# Nanobody edits against an Mth938-like domain-containing protein

Target, an Mth938-like domain-containing protein: MKLQLDRPDGLNTFTAYGEGYVSVNGIRHSCNLAVLPERLIPDWTQATFDTLRVEDFAWLASLDAEIILLGTGNRLRFPTPDLMRPLAQAQKGLEVMDLPAACRTYNVLIGEGRKVAAGLLLA

Starting nanobody (numbered sequentially, not by an antibody scheme): QVQLQESGGGLVQAGGSLRLSCAASGSTSSIFFMGWYRQAPGKEREFVAAIYRIGITSYADSVKGRFTISRDNAKNTVYLQMNSLKPEDTAVYYCAVKDLDSPGEKYWGQGTQVTVSS

All structures and binding changes below were predicted by computation, not observed in experiments.

## Round 1: F33->I and L100->F

In the nanobody, F33 of CDR1 grazed target E55, while L100 of CDR3 lay against target W59 and S62 and made a backbone hydrogen bond to W59. Swapping in F33->I and L100->F was predicted to leave a far weaker binder than the parent sequence, the best design so far. No reliable pose emerged. A rigid ring may have fitted poorly beside W59, although either edit could have been responsible. Neither was kept.

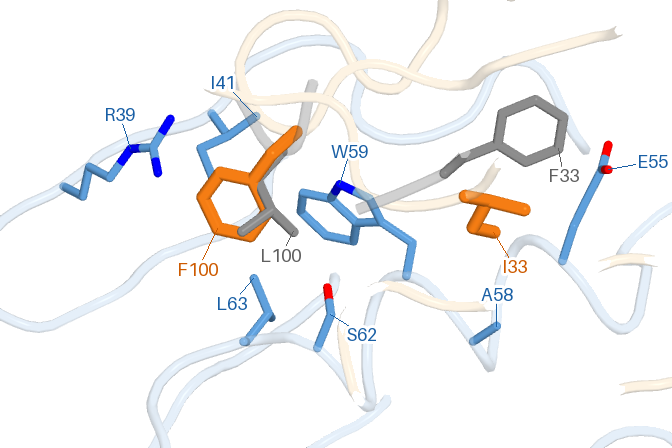
L100->F and F33->I near target E55, W59 and S62, with old side chains in gray, new ones in orange and target residues in blue. The close-ups each come from a single predicted structure, whose polar contacts are dashed; the text goes by what most predictions agree on, which may be fewer bonds.

## Round 2: F32->D and I54->K

Nanobody F32 (CDR1) rested on target W59, and I54 (CDR2) on target A61, S62 and P86. With F32->D and I54->K, predicted binding came out far weaker than for the parent sequence. The variant could not be placed with confidence and was dropped. Putting charge on either of these largely nonpolar patches was probably costly.

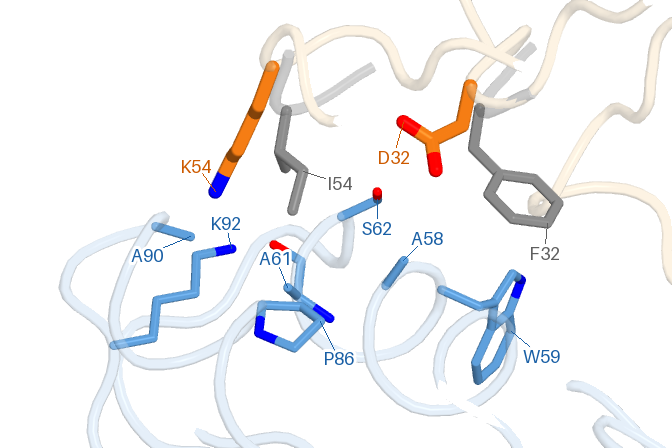
I54->K and F32->D laid onto the parent's pose, near target W59, A61, S62 and P86.

## Round 3: F32->Y and P103->I

F32->Y added a hydroxyl to the ring touching target W59, and P103->I replaced a CDR3 proline seated against target I41, W44 and W59. The modelled complex bound far less tightly than that of the parent sequence, which was retained. Its geometry was uncertain. Losing proline may have loosened the loop, or the hydroxyl may have been hard to bury.

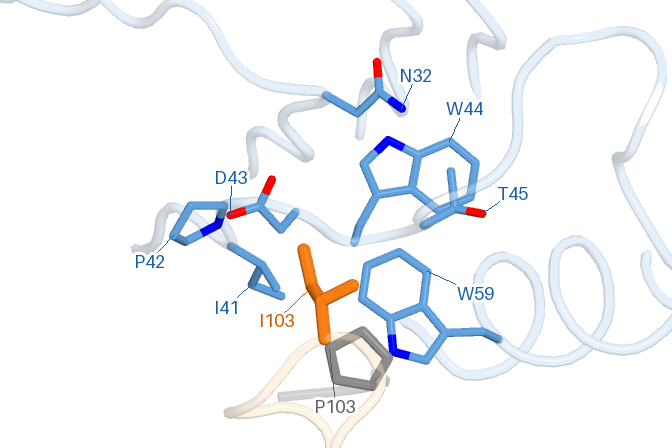
P103->I laid onto the parent's pose, near target I41, W44 and W59.

## Round 4: F32->D and L100->F

Nanobody F32 and L100 both leaned on target W59. Swapping in F32->D and L100->F was predicted to weaken binding greatly, and both were discarded. No dependable arrangement was found. A carboxylate or a bulkier ring could each have disturbed the nonpolar fit around the tryptophan.

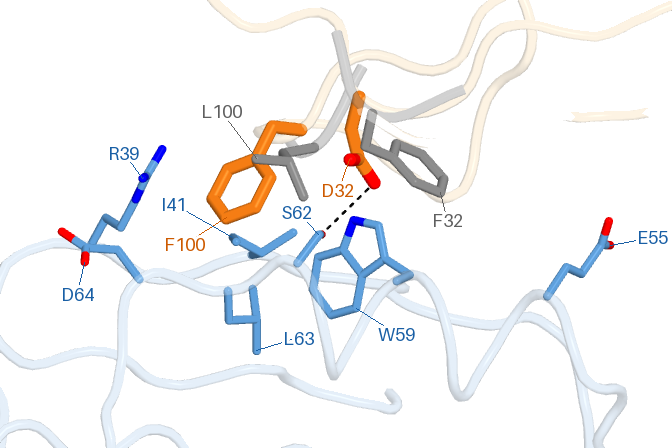
L100->F and F32->D near target W59, S62 and L63.

## Round 5: S30->D and D101->E

Nanobody S30 (CDR1) had no lasting target contact, while D101 (CDR3) formed a salt bridge with target R39. With S30->D and D101->E, computed binding came out stronger than for the parent sequence, and both were carried forward.

D30 gained its own salt bridge to R39, and E101 kept the existing bridge while also lying against the arginine. A second negative charge and glutamate's longer reach plausibly suited this positive residue, though their contributions were not separated.

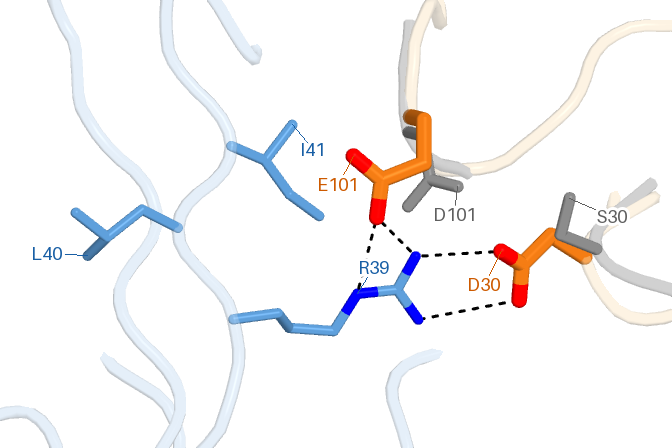
D101->E and S30->D near target R39, L40 and I41.

## Round 6: R53->G

R53->G removed a CDR2 side chain that only brushed target S62. The variant was predicted to bind the target far less tightly than the parent sequence did, so R53 stayed. G53 made no persistent contact, and neighboring I54 lost its contact with target A58. Glycine's flexibility may have unsettled the loop, which would explain why so light a contact understated the position's importance.

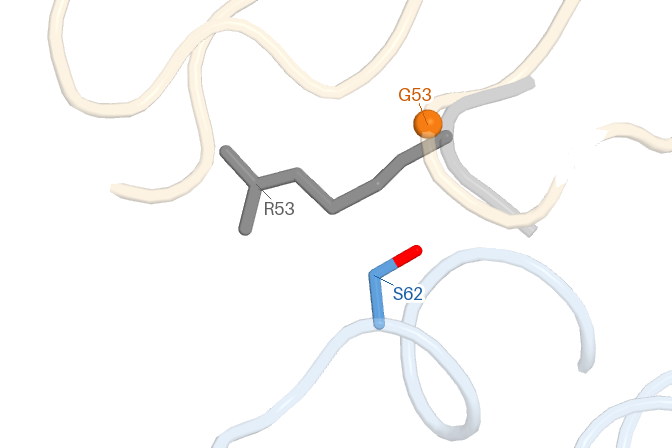
R53->G beside target S62.

## Round 7: K98->R and P103->K

In the parent sequence's CDR3, K98 just reached target E55, and P103 sat against target W44 and W59. Swapping in K98->R and P103->K gave a far weaker predicted binder, which was set aside. It had no trustworthy pose. Since arginine preserved the charge at 98, trading a rigid, nonpolar proline for a flexible, charged lysine seemed the likelier cause, but that edit was not tested alone.

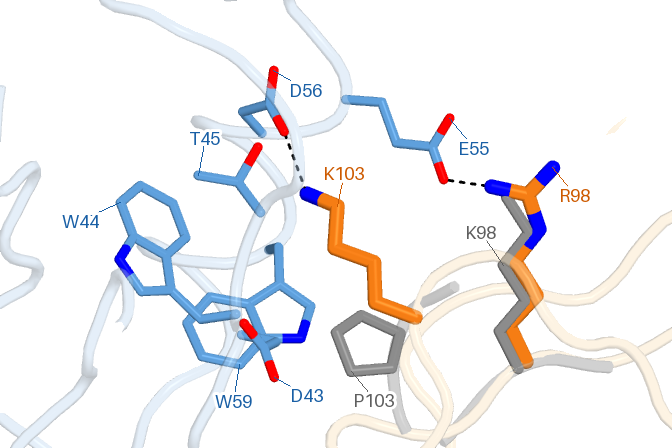
P103->K and K98->R near target W44, E55 and W59.

## Round 8: D30->Y and F32->D

Nanobody D30 paired with target R39, and F32 lay on target W59. With D30->Y and F32->D, modelled binding came out far weaker than for the parent sequence, and neither was adopted. New contacts could not be assigned. The pair removed an acid from beside the arginine and a ring from beside the tryptophan, possibly mismatching both sites.

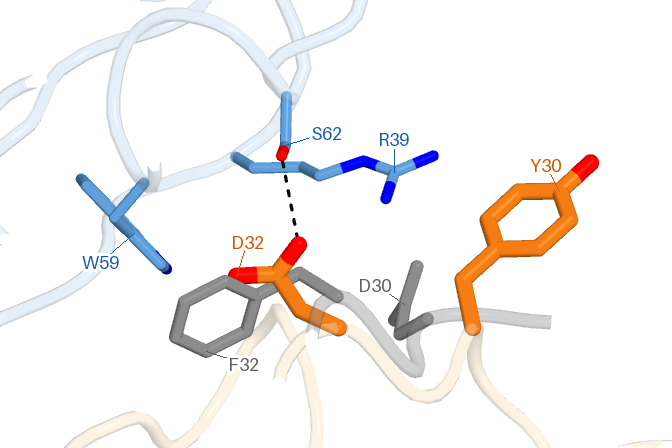
F32->D and D30->Y near target R39, W59 and S62.

## Round 9: Y52->W and I56->S

Y52->W replaced a CDR2 tyrosine that hydrogen-bonded to target E55 and pressed against E55 and A58. I56->S shortened a CDR2 side chain resting on target P86 and Q89. The complex was predicted to hold far less tightly, so the parent sequence stood. No clear binding mode emerged. Tryptophan may have been unable to reproduce tyrosine's hydrogen bond, and serine offered little nonpolar surface to P86.

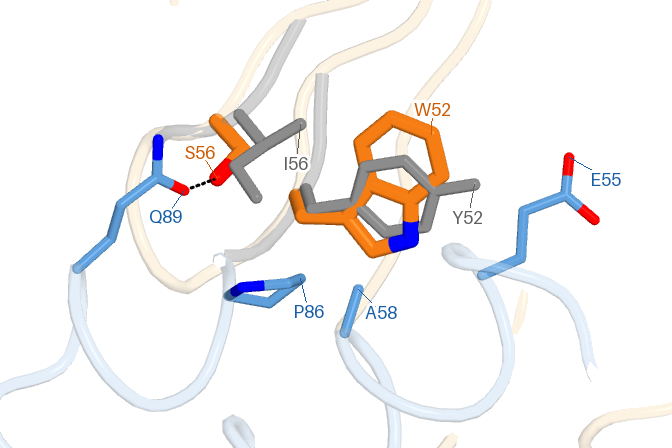
Y52->W and I56->S near target E55, A58, P86 and Q89.

## Round 10: I56->K and L100->W

Nanobody I56 touched target P86 and Q89, and L100 touched target W59 and S62. Swapping in I56->K and L100->W was predicted to leave a much poorer binder, and both were dropped. Its position on the target was unresolved. Charge beside P86, crowding beside W59, or both may have been responsible.

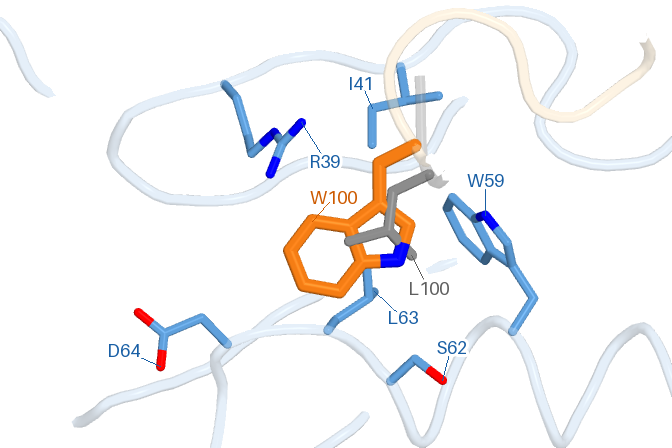
L100->W laid onto the parent's pose, near target W59, S62 and L63.

## Round 11: I54->M

In the parent sequence, I54 contacted target A58, A61, P86 and A90. With I54->M, predicted binding came out stronger, and the edit was carried forward.

M54 kept those contacts and added target Q89, while nanobody F32 gained contact with target E55. Methionine is nonpolar like isoleucine but longer and unbranched, which probably let it settle better between these helical stretches of the target.

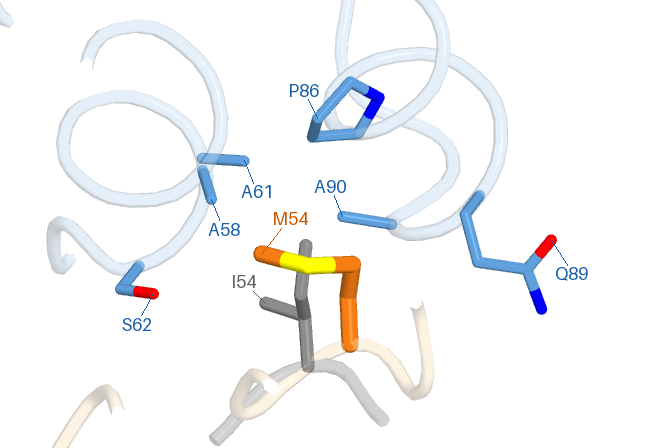
I54->M near target A58, A61, P86, Q89 and A90.

## Round 12: D99->I and K106->L

D99->I and K106->L made two charged CDR3 residues nonpolar. D99 had skimmed target W59, and K106 had no regular partner on the target. The modelled complex bound more tightly than that of the parent sequence, and both edits were kept.

Neither new residue made lasting contact with the target, and nanobody L100 lost its contact with target S62. The contacts did not explain the gain, though an effect on loop shape was possible.

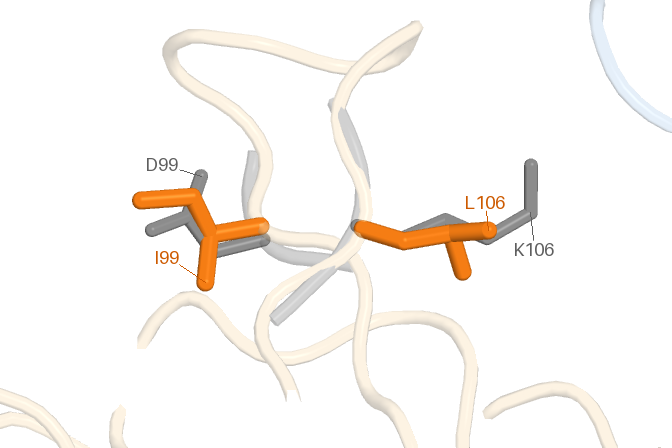
D99->I and K106->L, with no target residue close enough to be drawn.

## Round 13: Y52->N and R53->H

Nanobody Y52 still engaged target E55 and A58, while R53 now lay against target S62 and hydrogen-bonded to its backbone. Swapping in Y52->N and R53->H was predicted to leave a far weaker binder, and the parent sequence was retained. The variant lacked a reliable pose. Either shorter side chain may have failed to reach its former partner.

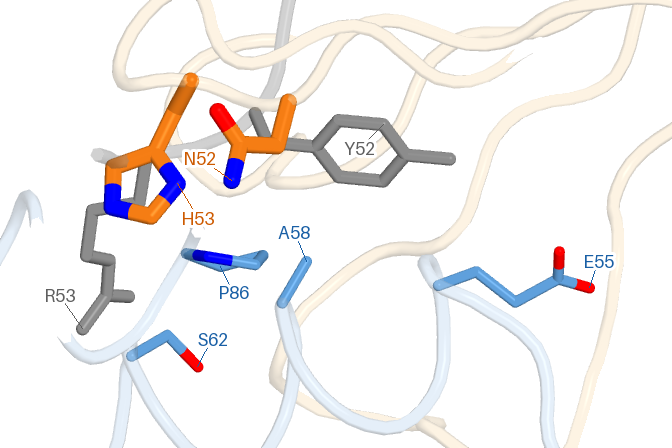
Y52->N and R53->H near target E55, A58 and S62.

## Round 14: Y52->R

Y52->R changed only the tyrosine that met target E55 and A58. With this edit, computed binding came out far weaker than for the parent sequence, so Y52 stayed. No convincing placement was found. Although arginine could in principle pair with E55, the site apparently preferred tyrosine's combination of ring and hydroxyl.

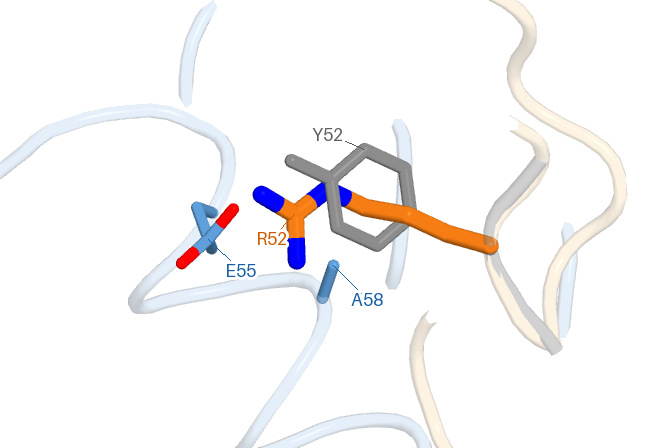
Y52->R laid onto the parent's pose, near target E55 and A58.

## Round 15: I56->L and E101->P

I56->L reshaped a side chain lying along target R85, P86 and Q89, and E101->P removed an acid paired with target R39. The variant was predicted to bind far less tightly than the parent sequence and was discarded. Its contacts were uncertain. Proline could not form the salt bridge and may have distorted CDR3, though leucine's different branching could also have mattered.

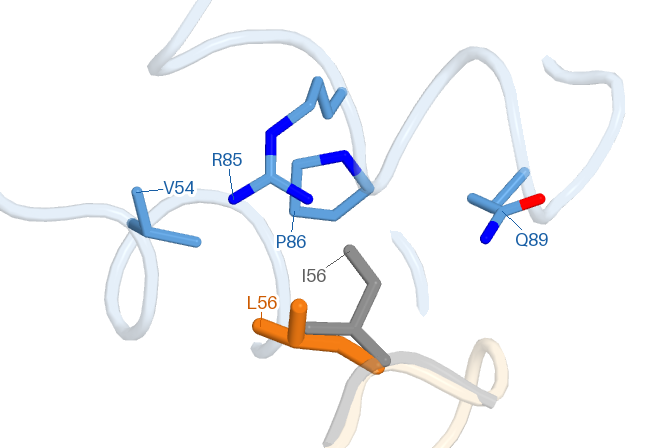
I56->L laid onto the parent's pose, near target R85, P86 and Q89.

## Round 16: I56->N and L100->Y

Nanobody I56 contacted target R85, P86 and Q89. L100 sat against target W59 and L63 and retained its backbone hydrogen bond to W59. Swapping in I56->N and L100->Y gave a far weaker predicted binder, and neither was kept. The complex had no well-defined pose. A polar amide may have suited P86 poorly, or the ring may have crowded W59.

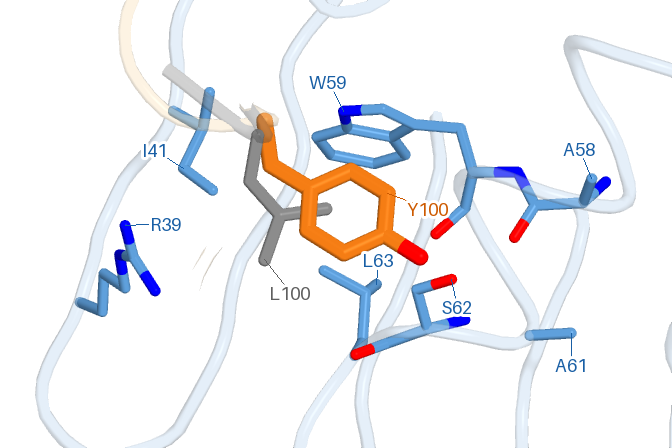
L100->Y laid onto the parent's pose, near target W59, S62 and L63.

## The resulting design: S30->D, I54->M, D99->I, D101->E and K106->L

The best design came from round 12 and was predicted, with a confidently modelled interface, to bind far more strongly than the starting nanobody.

Final sequence: QVQLQESGGGLVQAGGSLRLSCAASGSTSDIFFMGWYRQAPGKEREFVAAIYRMGITSYADSVKGRFTISRDNAKNTVYLQMNSLKPEDTAVYYCAVKILESPGELYWGQGTQVTVSS

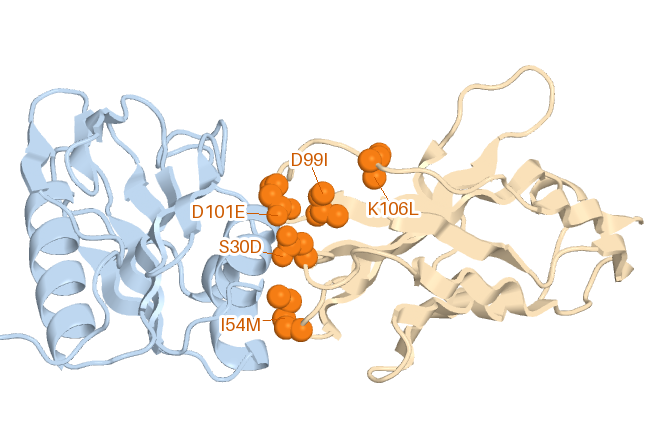
The whole final complex, with the target in pale blue, the nanobody in pale orange and side chains that differ from the start as orange spheres.

## What this target wants from a binder

The predictions favored nonpolar side chains around target W59, supplied by nanobody F32, L100 and P103, and acids at nanobody positions 30 and 101 facing target R39. Along the target's helices, they favored tyrosine at nanobody 52 for E55 and A58, arginine over glycine at 53 beside S62, and methionine over isoleucine at 54, reaching from A58 to P86, Q89 and A90. Nanobody I56 covered target P86, and nanobody K98 paired with target E55. Nonpolar residues at 99 and 106 were favored as a pair, without steady target contact.

The clearest edits to avoid were Y52->R and R53->G, each of which sharply weakened predicted binding on its own. Designs with an aromatic ring at nanobody 100, or with F32, I56 or P103 replaced, also fared badly, but each carried a second edit, so those warnings were less certain.